Substitutions in a minibinder against a TnsA endonuclease N-terminal domain-containing protein

A surface that mixes exposed aromatic and aliphatic side chains with lysines poses a twofold problem: a binder must cover the greasy parts while leaving the charges paired or in water. Such was the site on the target, a TnsA endonuclease N-terminal domain-containing protein from a Candidatus Woesearchaeota archaeon.

Target sequence: MYSIKSSKGTYKGNIGEFMFAQACKYVFITKFHGRHKYFPVIQKYLTEQQKEFLFTNWYSIDAIEVKFNEGVFLYEIKTQSHLNYRLPNWKPKATERSIKIYKEAKKLGFSVKLAIVELYNNWEYDIVIDDFSENLVCIDKAKKYDSAYSF

The starting binder had 78 residues and three helices: MKNSELDKLYKEKNEILDEFLELIEEIKQAKYSGNKESMKKKVSKALKRASKIAKKSGDGRLVDIAIAFLEFYPFESI

Structure prediction before any mutation:
Amino acid sequence: MYSIKSSKGTYKGNIGEFMFAQACKYVFITKFHGRHKYFPVIQKYLTEQQKEFLFTNWYSIDAIEVKFNEGVFLYEIKTQSHLNYRLPNWKPKATERSIKIYKEAKKLGFSVKLAIVELYNNWEYDIVIDDFSENLVCIDKAKKYDSAYSF
Amino acid sequence: MKNSELDKLYKEKNEILDEFLELIEEIKQAKYSGNKESMKKKVSKALKRASKIAKKSGDGRLVDIAIAFLEFYPFESI
């Protein structure tokens, strides 16, 4: 089910997800690539438990990759902006809900990664991909901190 | 397992993303134009094209991505 209510301030996140999709040609970004169009094919590479999980949580996961003989990879994408050179003490953070979702994904056999997109002036960017760690700074109450950047 | 079906899906989605990259370049050039009226014309044209590309992806949220590029990069930072 699609929500038609737009997020009011996560322009930075939208850009980061697009940059990731540009850099990683075998990734489906769930914001771009709708469940109804892409899940029917992707599900053929999943166990039954993985199918139910991914269908249910499609829009809570940022990106999906099917690697031949390596399995299915799920990505959390975090975006940091360097446009104004005023990003004090930024670290990747995850809500308790997101951590729980990705923990369940690992139990079901998914590989779970963290992609950090660094945005610079002139639409330049870098991407770092690491394993998703349960030791990320947890935000017990989700905050839209990246939508509050105004420069 | 039918890897050819997945390969076709990757090719299609990458072609759509490549088309959207061309659109993002148009938005960049519009923001560097130095004339607000010319910029507004180019941006309007780019957003109409974003709507056409969104139909190919099966999800209208590509227009939201184009808007994000317009709003996140203010004039003075470009």

All structures and changes in binding were computed, and none was confirmed by measurement. Each step modified the reference, the best design so far, and its substitutions were carried forward only where stated. Residues belong to the binder unless assigned to the target.

The first step combined M1G, S57L and F69L. M1 lay against target Y45, S57 grazed the surface, and F69 in helix 3 covered target I15, F18, M19 and W123. The predicted grip was no tighter or looser than before. G1 had no steady contact, L57 stayed marginal, and L69 kept only target I15 and W123, so a smaller hydrophobe appeared tolerable at position 69.

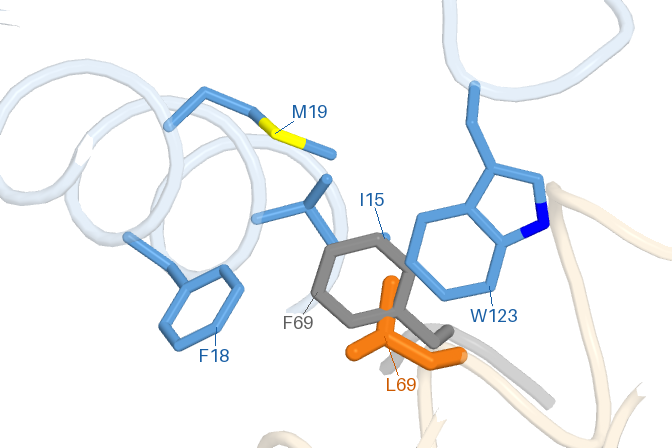
F69L is shown with the old side chain in gray, the new in orange, and target I15, F18, M19 and W123 in blue. Each close-up shows one of several predicted models, with close polar atoms joined by dashes; the discussion ignores those that don't recur across predictions.

D59T and D64H altered two marginal residues, while F72S replaced a helix 3 ring resting on target K12, I15, L83 and L119. The model suggested that this variant might well bind as tightly as the reference. S72 only brushed target Y11, but the binder shifted, T59 met target F32, and D7 paired with target K25, possibly in compensation.

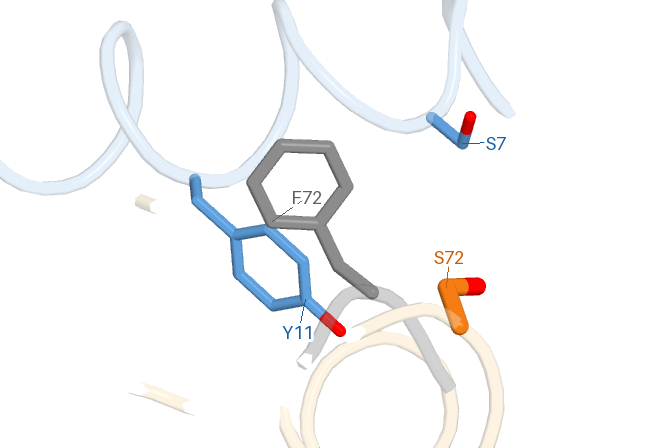
F72S is shown near target S7 and Y11, with the old binder laid onto the new pose.

K13R, I24V and K28H all fell in helix 1. K13 hydrogen-bonded to the backbone of target K25 and V27, while I24 and K28 touched target F18 and W123, respectively. The modelled interface was plausibly as stable as before. R13 added backbone bonds to target A21 and C24, and V24 and H28 both met target W123. The added bonds may only have repaid the cost of shedding water.

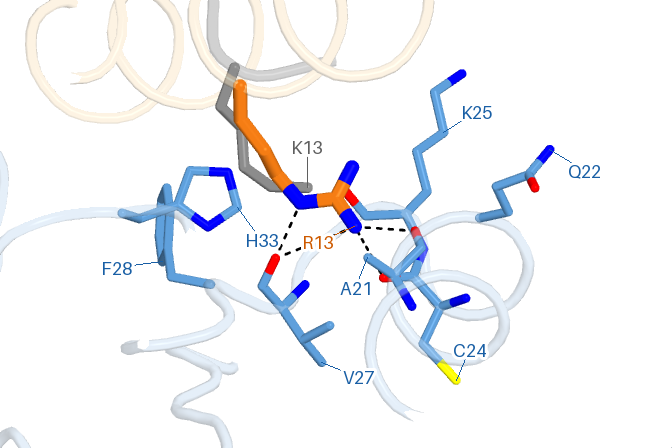
K13R is shown among target A21, C24, K25, V27, F28 and H33.

E5R and Y10W came next. E5 formed a salt bridge with target K44, and Y10 lay on target Y26 and F28 while bonding to the backbone of target V66. Predicted affinity slipped. The variant could not be placed reliably, so charge repulsion and a poorly fitting indole remained conjectures.

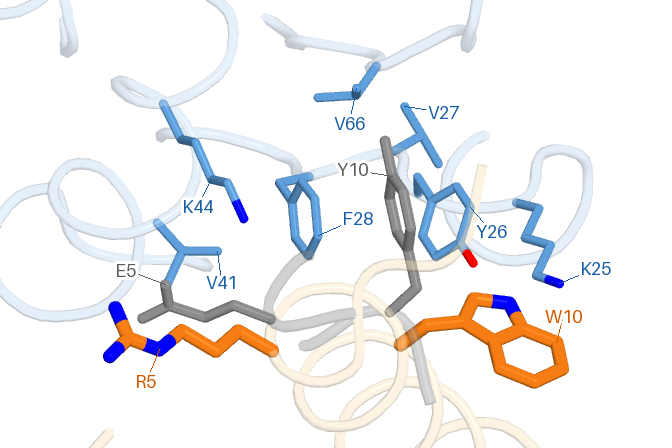
Y10W and E5R are shown with target Y26, F28, V41, K44 and V66.

N14D and K28Y changed a hydrogen-bond donor to the backbone of target K25 and a lysine lying on target W123. The variant behaved in the model as a binder equivalent to the reference. D14 lost the bond and Y28 stayed on the tryptophan, suggesting that neither original side chain was essential.

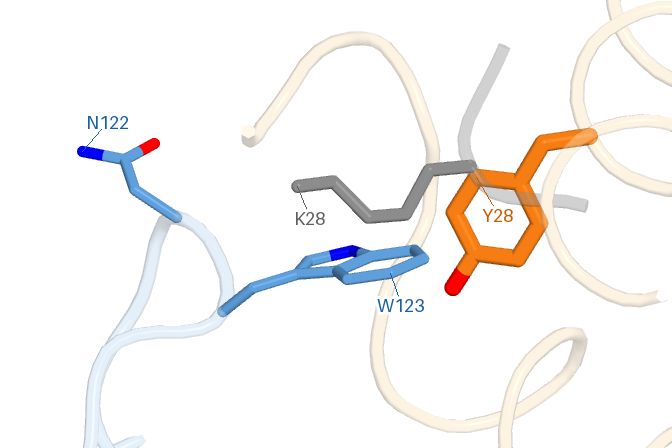
K28Y is shown beside target N122 and W123.

I67F was paired with F72Q. I67 skimmed target Y11, and F72 occupied the patch around target I15 and L83. According to the prediction, the variant bound no differently from the reference. Neither new residue held a steady contact, and the contacts did not explain why this cost nothing.

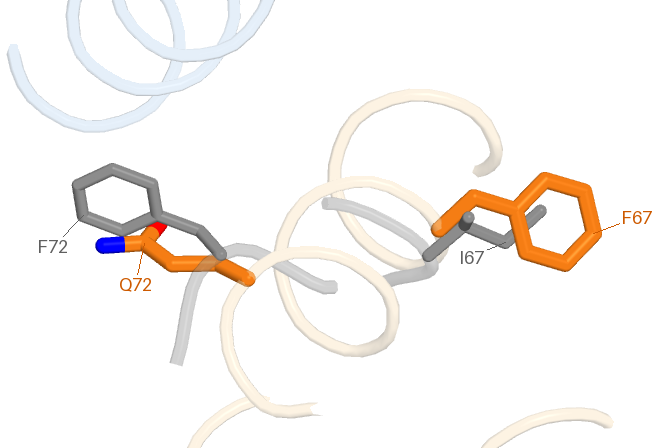
F72Q and I67F are shown with the old binder laid onto the new pose and no target residue close enough to draw.

L17G and I65V both shortened side chains facing target F18 and F32, one from helix 1 and the other from helix 3. The predicted grip was tighter than before, and this variant became the reference. G17 scarcely reached the target, V65 kept the partners of isoleucine, and D59 settled on target F32. Less bulk may have let the helices seat better, although neither substitution was tested alone.

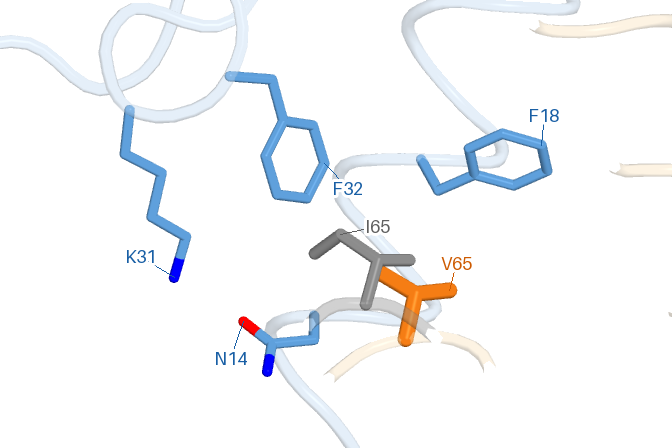
I65V is shown with target N14, F18, K31 and F32.

L9M changed a helix 1 leucine set against target F28, Y38 and V41, and P74V changed a loop proline with no steady contact. By the calculation, this variant might well bind less tightly than the reference. M9 kept the same partners and V74 gained none, while K13 lost a backbone bond to target C24. Greater flexibility at either position could have been responsible.

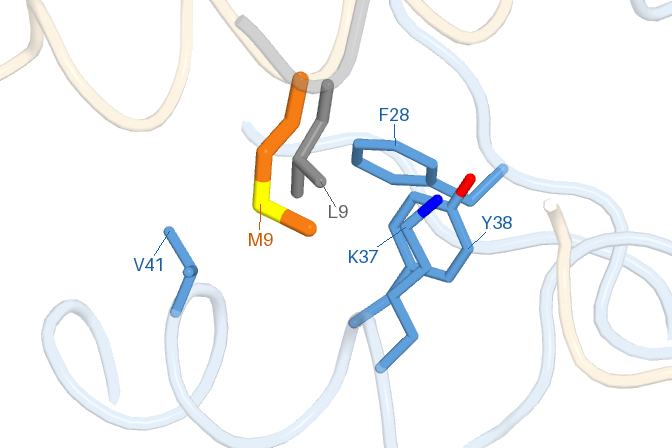
L9M is shown against target F28, K37, Y38 and V41.

The next step introduced I24F, G60E and E71Q. I24 now touched target W123, G60 had no steady partner, and E71 leaned on target Y11. The modelled interface was plausibly far more stable, and all three were carried forward. F24 spanned target F18 and W123, whereas E60 and Q71 made no steady contact. Elsewhere, D59 paired with target K37 and bonded to target Y38, the S57 backbone bonded to target K37, and R61 no longer crowded the like charge of target K31. Both aromatic packing and the new polar network may have contributed.

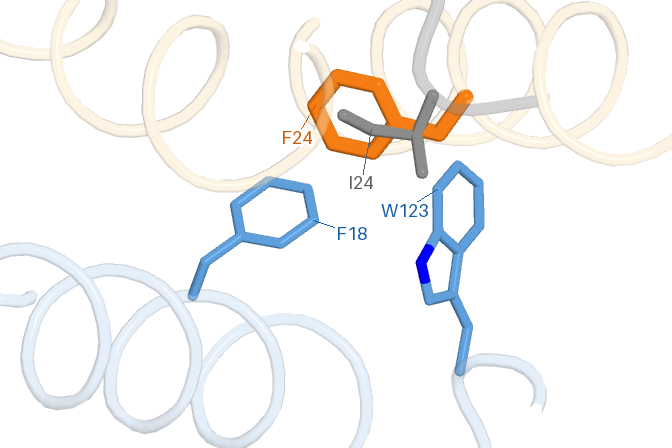
I24F is shown with target F18 and W123.

L6F and L9S replaced the two leucines that together covered target F28, Y38, V41, Y45 and V66. Computed affinity fell sharply, and no dependable binding geometry emerged. A ring may have crowded this hydrophobic patch, or serine may have left it uncovered.

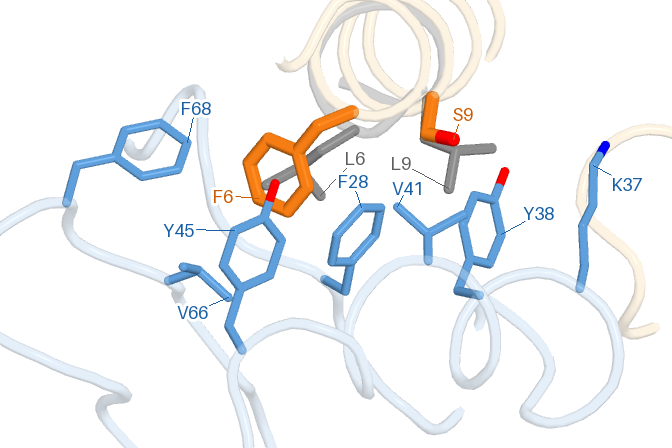
L6F and L9S are shown with target F28, Y38, V41, Y45, V66 and F68.

D64N and F69Y altered helix 3, where D64 grazed target N14 and F69 lay on target I15, F18, M19 and W123. The variant behaved in the model as a compromised binder. N64 stayed marginal, and Y69 retained only target W123. Since leucine had been tolerated earlier, the added bulk or polarity of the hydroxyl was a likely cause.

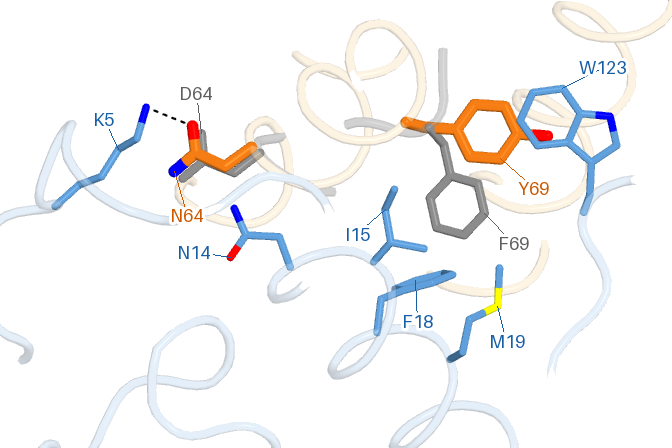
F69Y and D64N are shown with target N14, I15, F18, M19 and W123.

D18Y, L21W and Y73N were made together. D18 brushed target Q22, L21 touched target F18, and Y73, just beyond helix 3, rested on target I15, L83 and W123 while bonding to the backbone of target Y120. According to the prediction, the variant bound far worse than the reference. Y18 remained peripheral and W21 gained target M19 and W123, but N73 lost nearly all contact and D59 lost its salt bridge. Removal of the tyrosine was a plausible cause, though crowding by tryptophan could not be excluded.

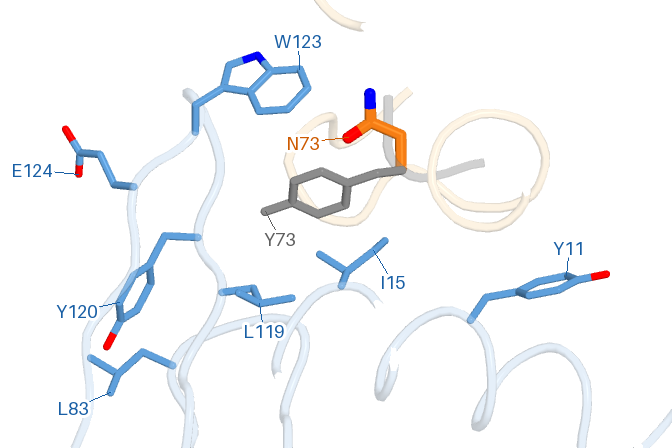
Y73N is shown with target I15, L83, Y120 and W123.

N3D changed an N-terminal loop residue bonded to target Y45, and A68S changed a helix 3 alanine against target Y11 and I15. The predicted grip tightened, and the variant became the reference. D3 kept the hydrogen bond and added a salt bridge to target K44, while S68 kept its packing and bonded to target N14. Each apparently supplied a polar partner with little added bulk, but their shares could not be separated.

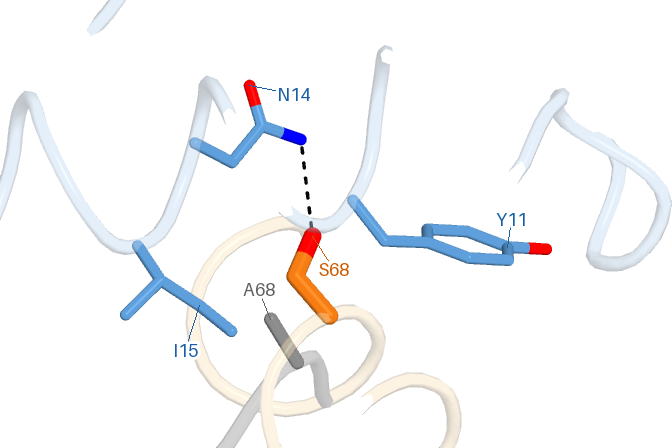
A68S is shown with target Y11, N14 and I15.

E5L and R61M replaced two charged residues, the first paired with target K44 and the second lying against target K31. The model indicated that this variant might well bind less tightly than the reference. L5 retained only target V41, and M61 moved to target F32. Loss of the salt bridge may have outweighed any relief from repulsion, consistent with the earlier variant containing E5R.

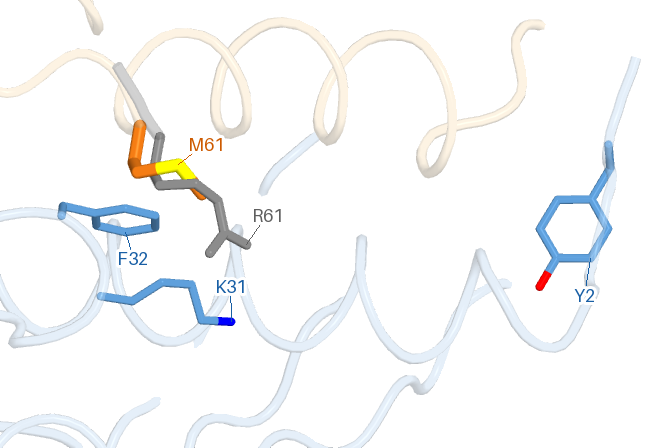
R61M is shown near target Y2, K31 and F32.

L21M and E76Q involved a leucine on target F18 and a tail residue without a steady partner. The computed interface was plausibly as stable as before. M21 reached target W123 as well and Q76 stayed free, so the exchange of similar hydrophobes seemed to matter little.

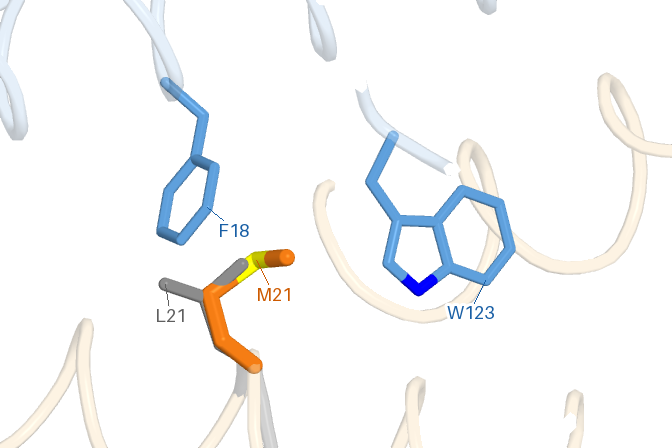
L21M is shown beside target F18 and W123.

D64V and Q71L followed in helix 3, where D64 skimmed target N14 and F32, and Q71 now lay on target I4 and Y11. Expected affinity slipped. V64 pressed on target F32, and L71 kept only target Y11. These rim positions may suit hydrated side chains, and valine is also a modest helix former.

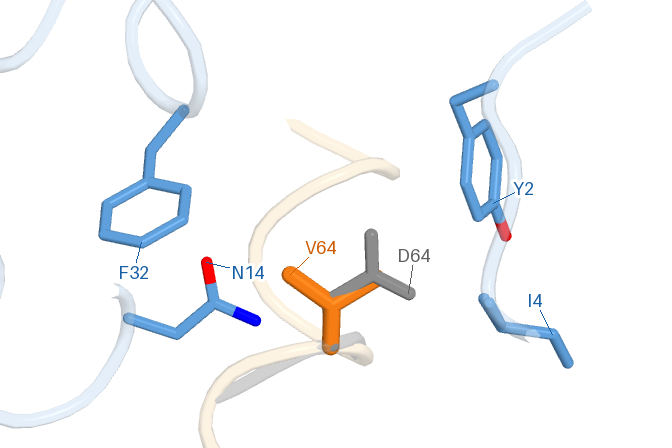
D64V is shown with target Y2, I4, N14 and F32.

L6Q was combined with K28L. L6 nestled among target Y26, F28, V41, Y45, V66 and F68, and K28 lay on target W123. The variant behaved in the model as a severely compromised binder. Q6 kept only target V41 and Y45, bonding to the latter, while L28 stayed on the tryptophan. Because position 28 had tolerated other residues, the amide in a hydrophobic pocket was the likelier cause.

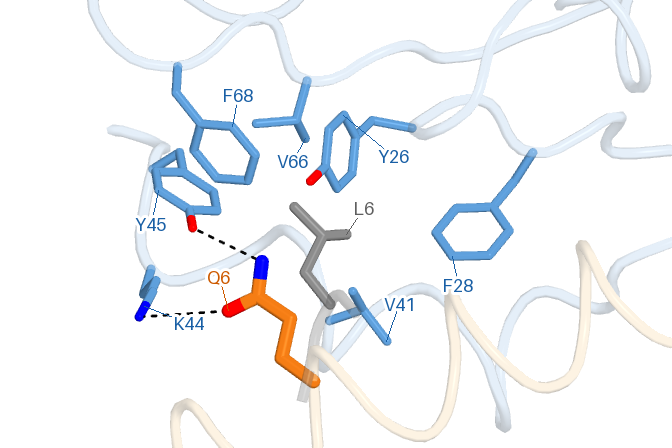
L6Q is shown among target Y26, F28, V41, Y45, V66 and F68.

G17A and D59V changed a glycine barely reaching target F18 and Q22, and a loop aspartate that touched target F32 and H33 and bonded to the backbone of target G34. According to the prediction, the variant bound far worse than the reference. A17 met target F18, V59 kept only target F32, and S57 lost its bond to target K37. As threonine had been tolerated earlier, position 59 may need a polar group, although renewed bulk at position 17 could also have hurt.

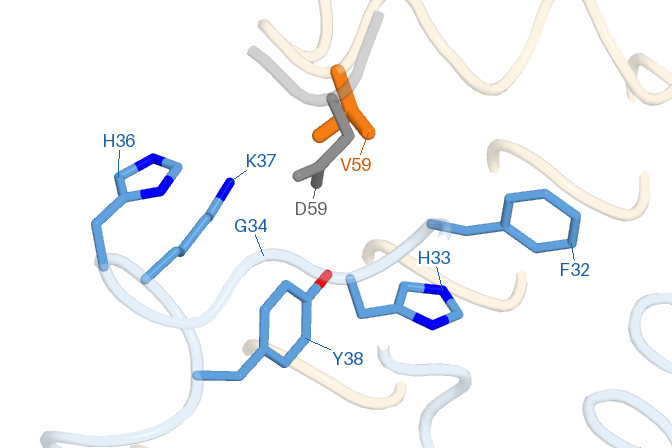
D59V is shown with target F32, H33, G34, K37 and Y38.

M1Q and F72D replaced a methionine on target F68 and a ring now surrounded by target K8, K12, I15, S81, L83 and L119. The predicted grip was far looser than before. Q1 kept its contact, but D72 held none. Serine and glutamine had been tolerated at position 72 in the starting design, so either a charge suited this largely nonpolar patch especially poorly or the ring had perhaps grown more important.

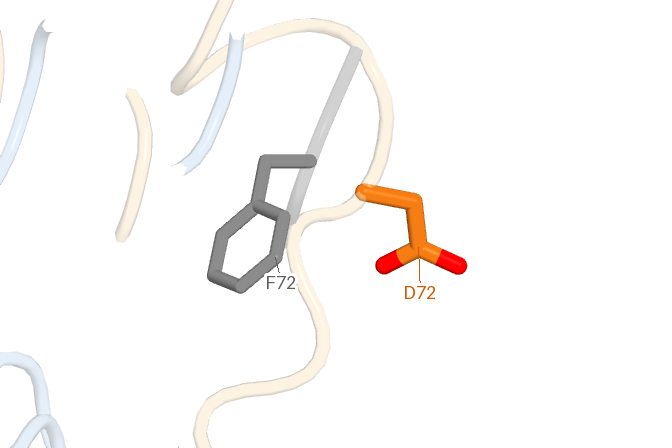
F72D is shown with the old binder laid onto the new pose and no target residue near enough to draw.

The best design carried N3D, L17G, I24F, G60E, I65V, A68S and E71Q. It was predicted to bind far better than the start, with a confidently modelled interface.

Final sequence: MKDSELDKLYKEKNEIGDEFLELFEEIKQAKYSGNKESMKKKVSKALKRASKIAKKSGDERLVDVAISFLQFYPFESI

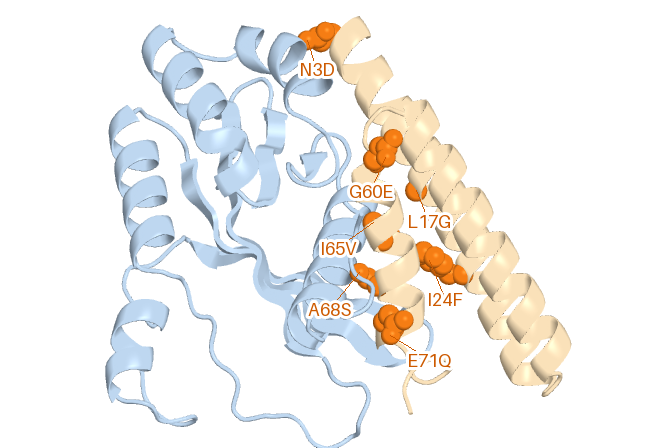
The final complex is shown with the target in pale blue, the binder in pale orange, and side chains that differ from the start as orange spheres.

Overall, the predictions favored a binder covering two hydrophobic regions, although grouped substitutions left individual roles uncertain. Leucines at positions 6 and 9 suited the patch around target F28 and V41, while aromatic residues at 24, 69, 72 and 73 covered the region around target I15 and W123. Between them, the smaller G17 and V65 were favored opposite target F18 and F32.

The preferred polar groups had specific partners: acids at 3 and 5 for target K44, a basic donor at 13 and an acceptor at 59 for the target backbone, and serine at 68 for target N14. Positions 1, 14 and 28 appeared permissive. The predictions argued against variants with polar or bulkier replacements for L6 and L9, a hydroxyl on F69, a carboxylate at 72, a short amide at 73, or hydrophobes at 5, 59, 64 and 71.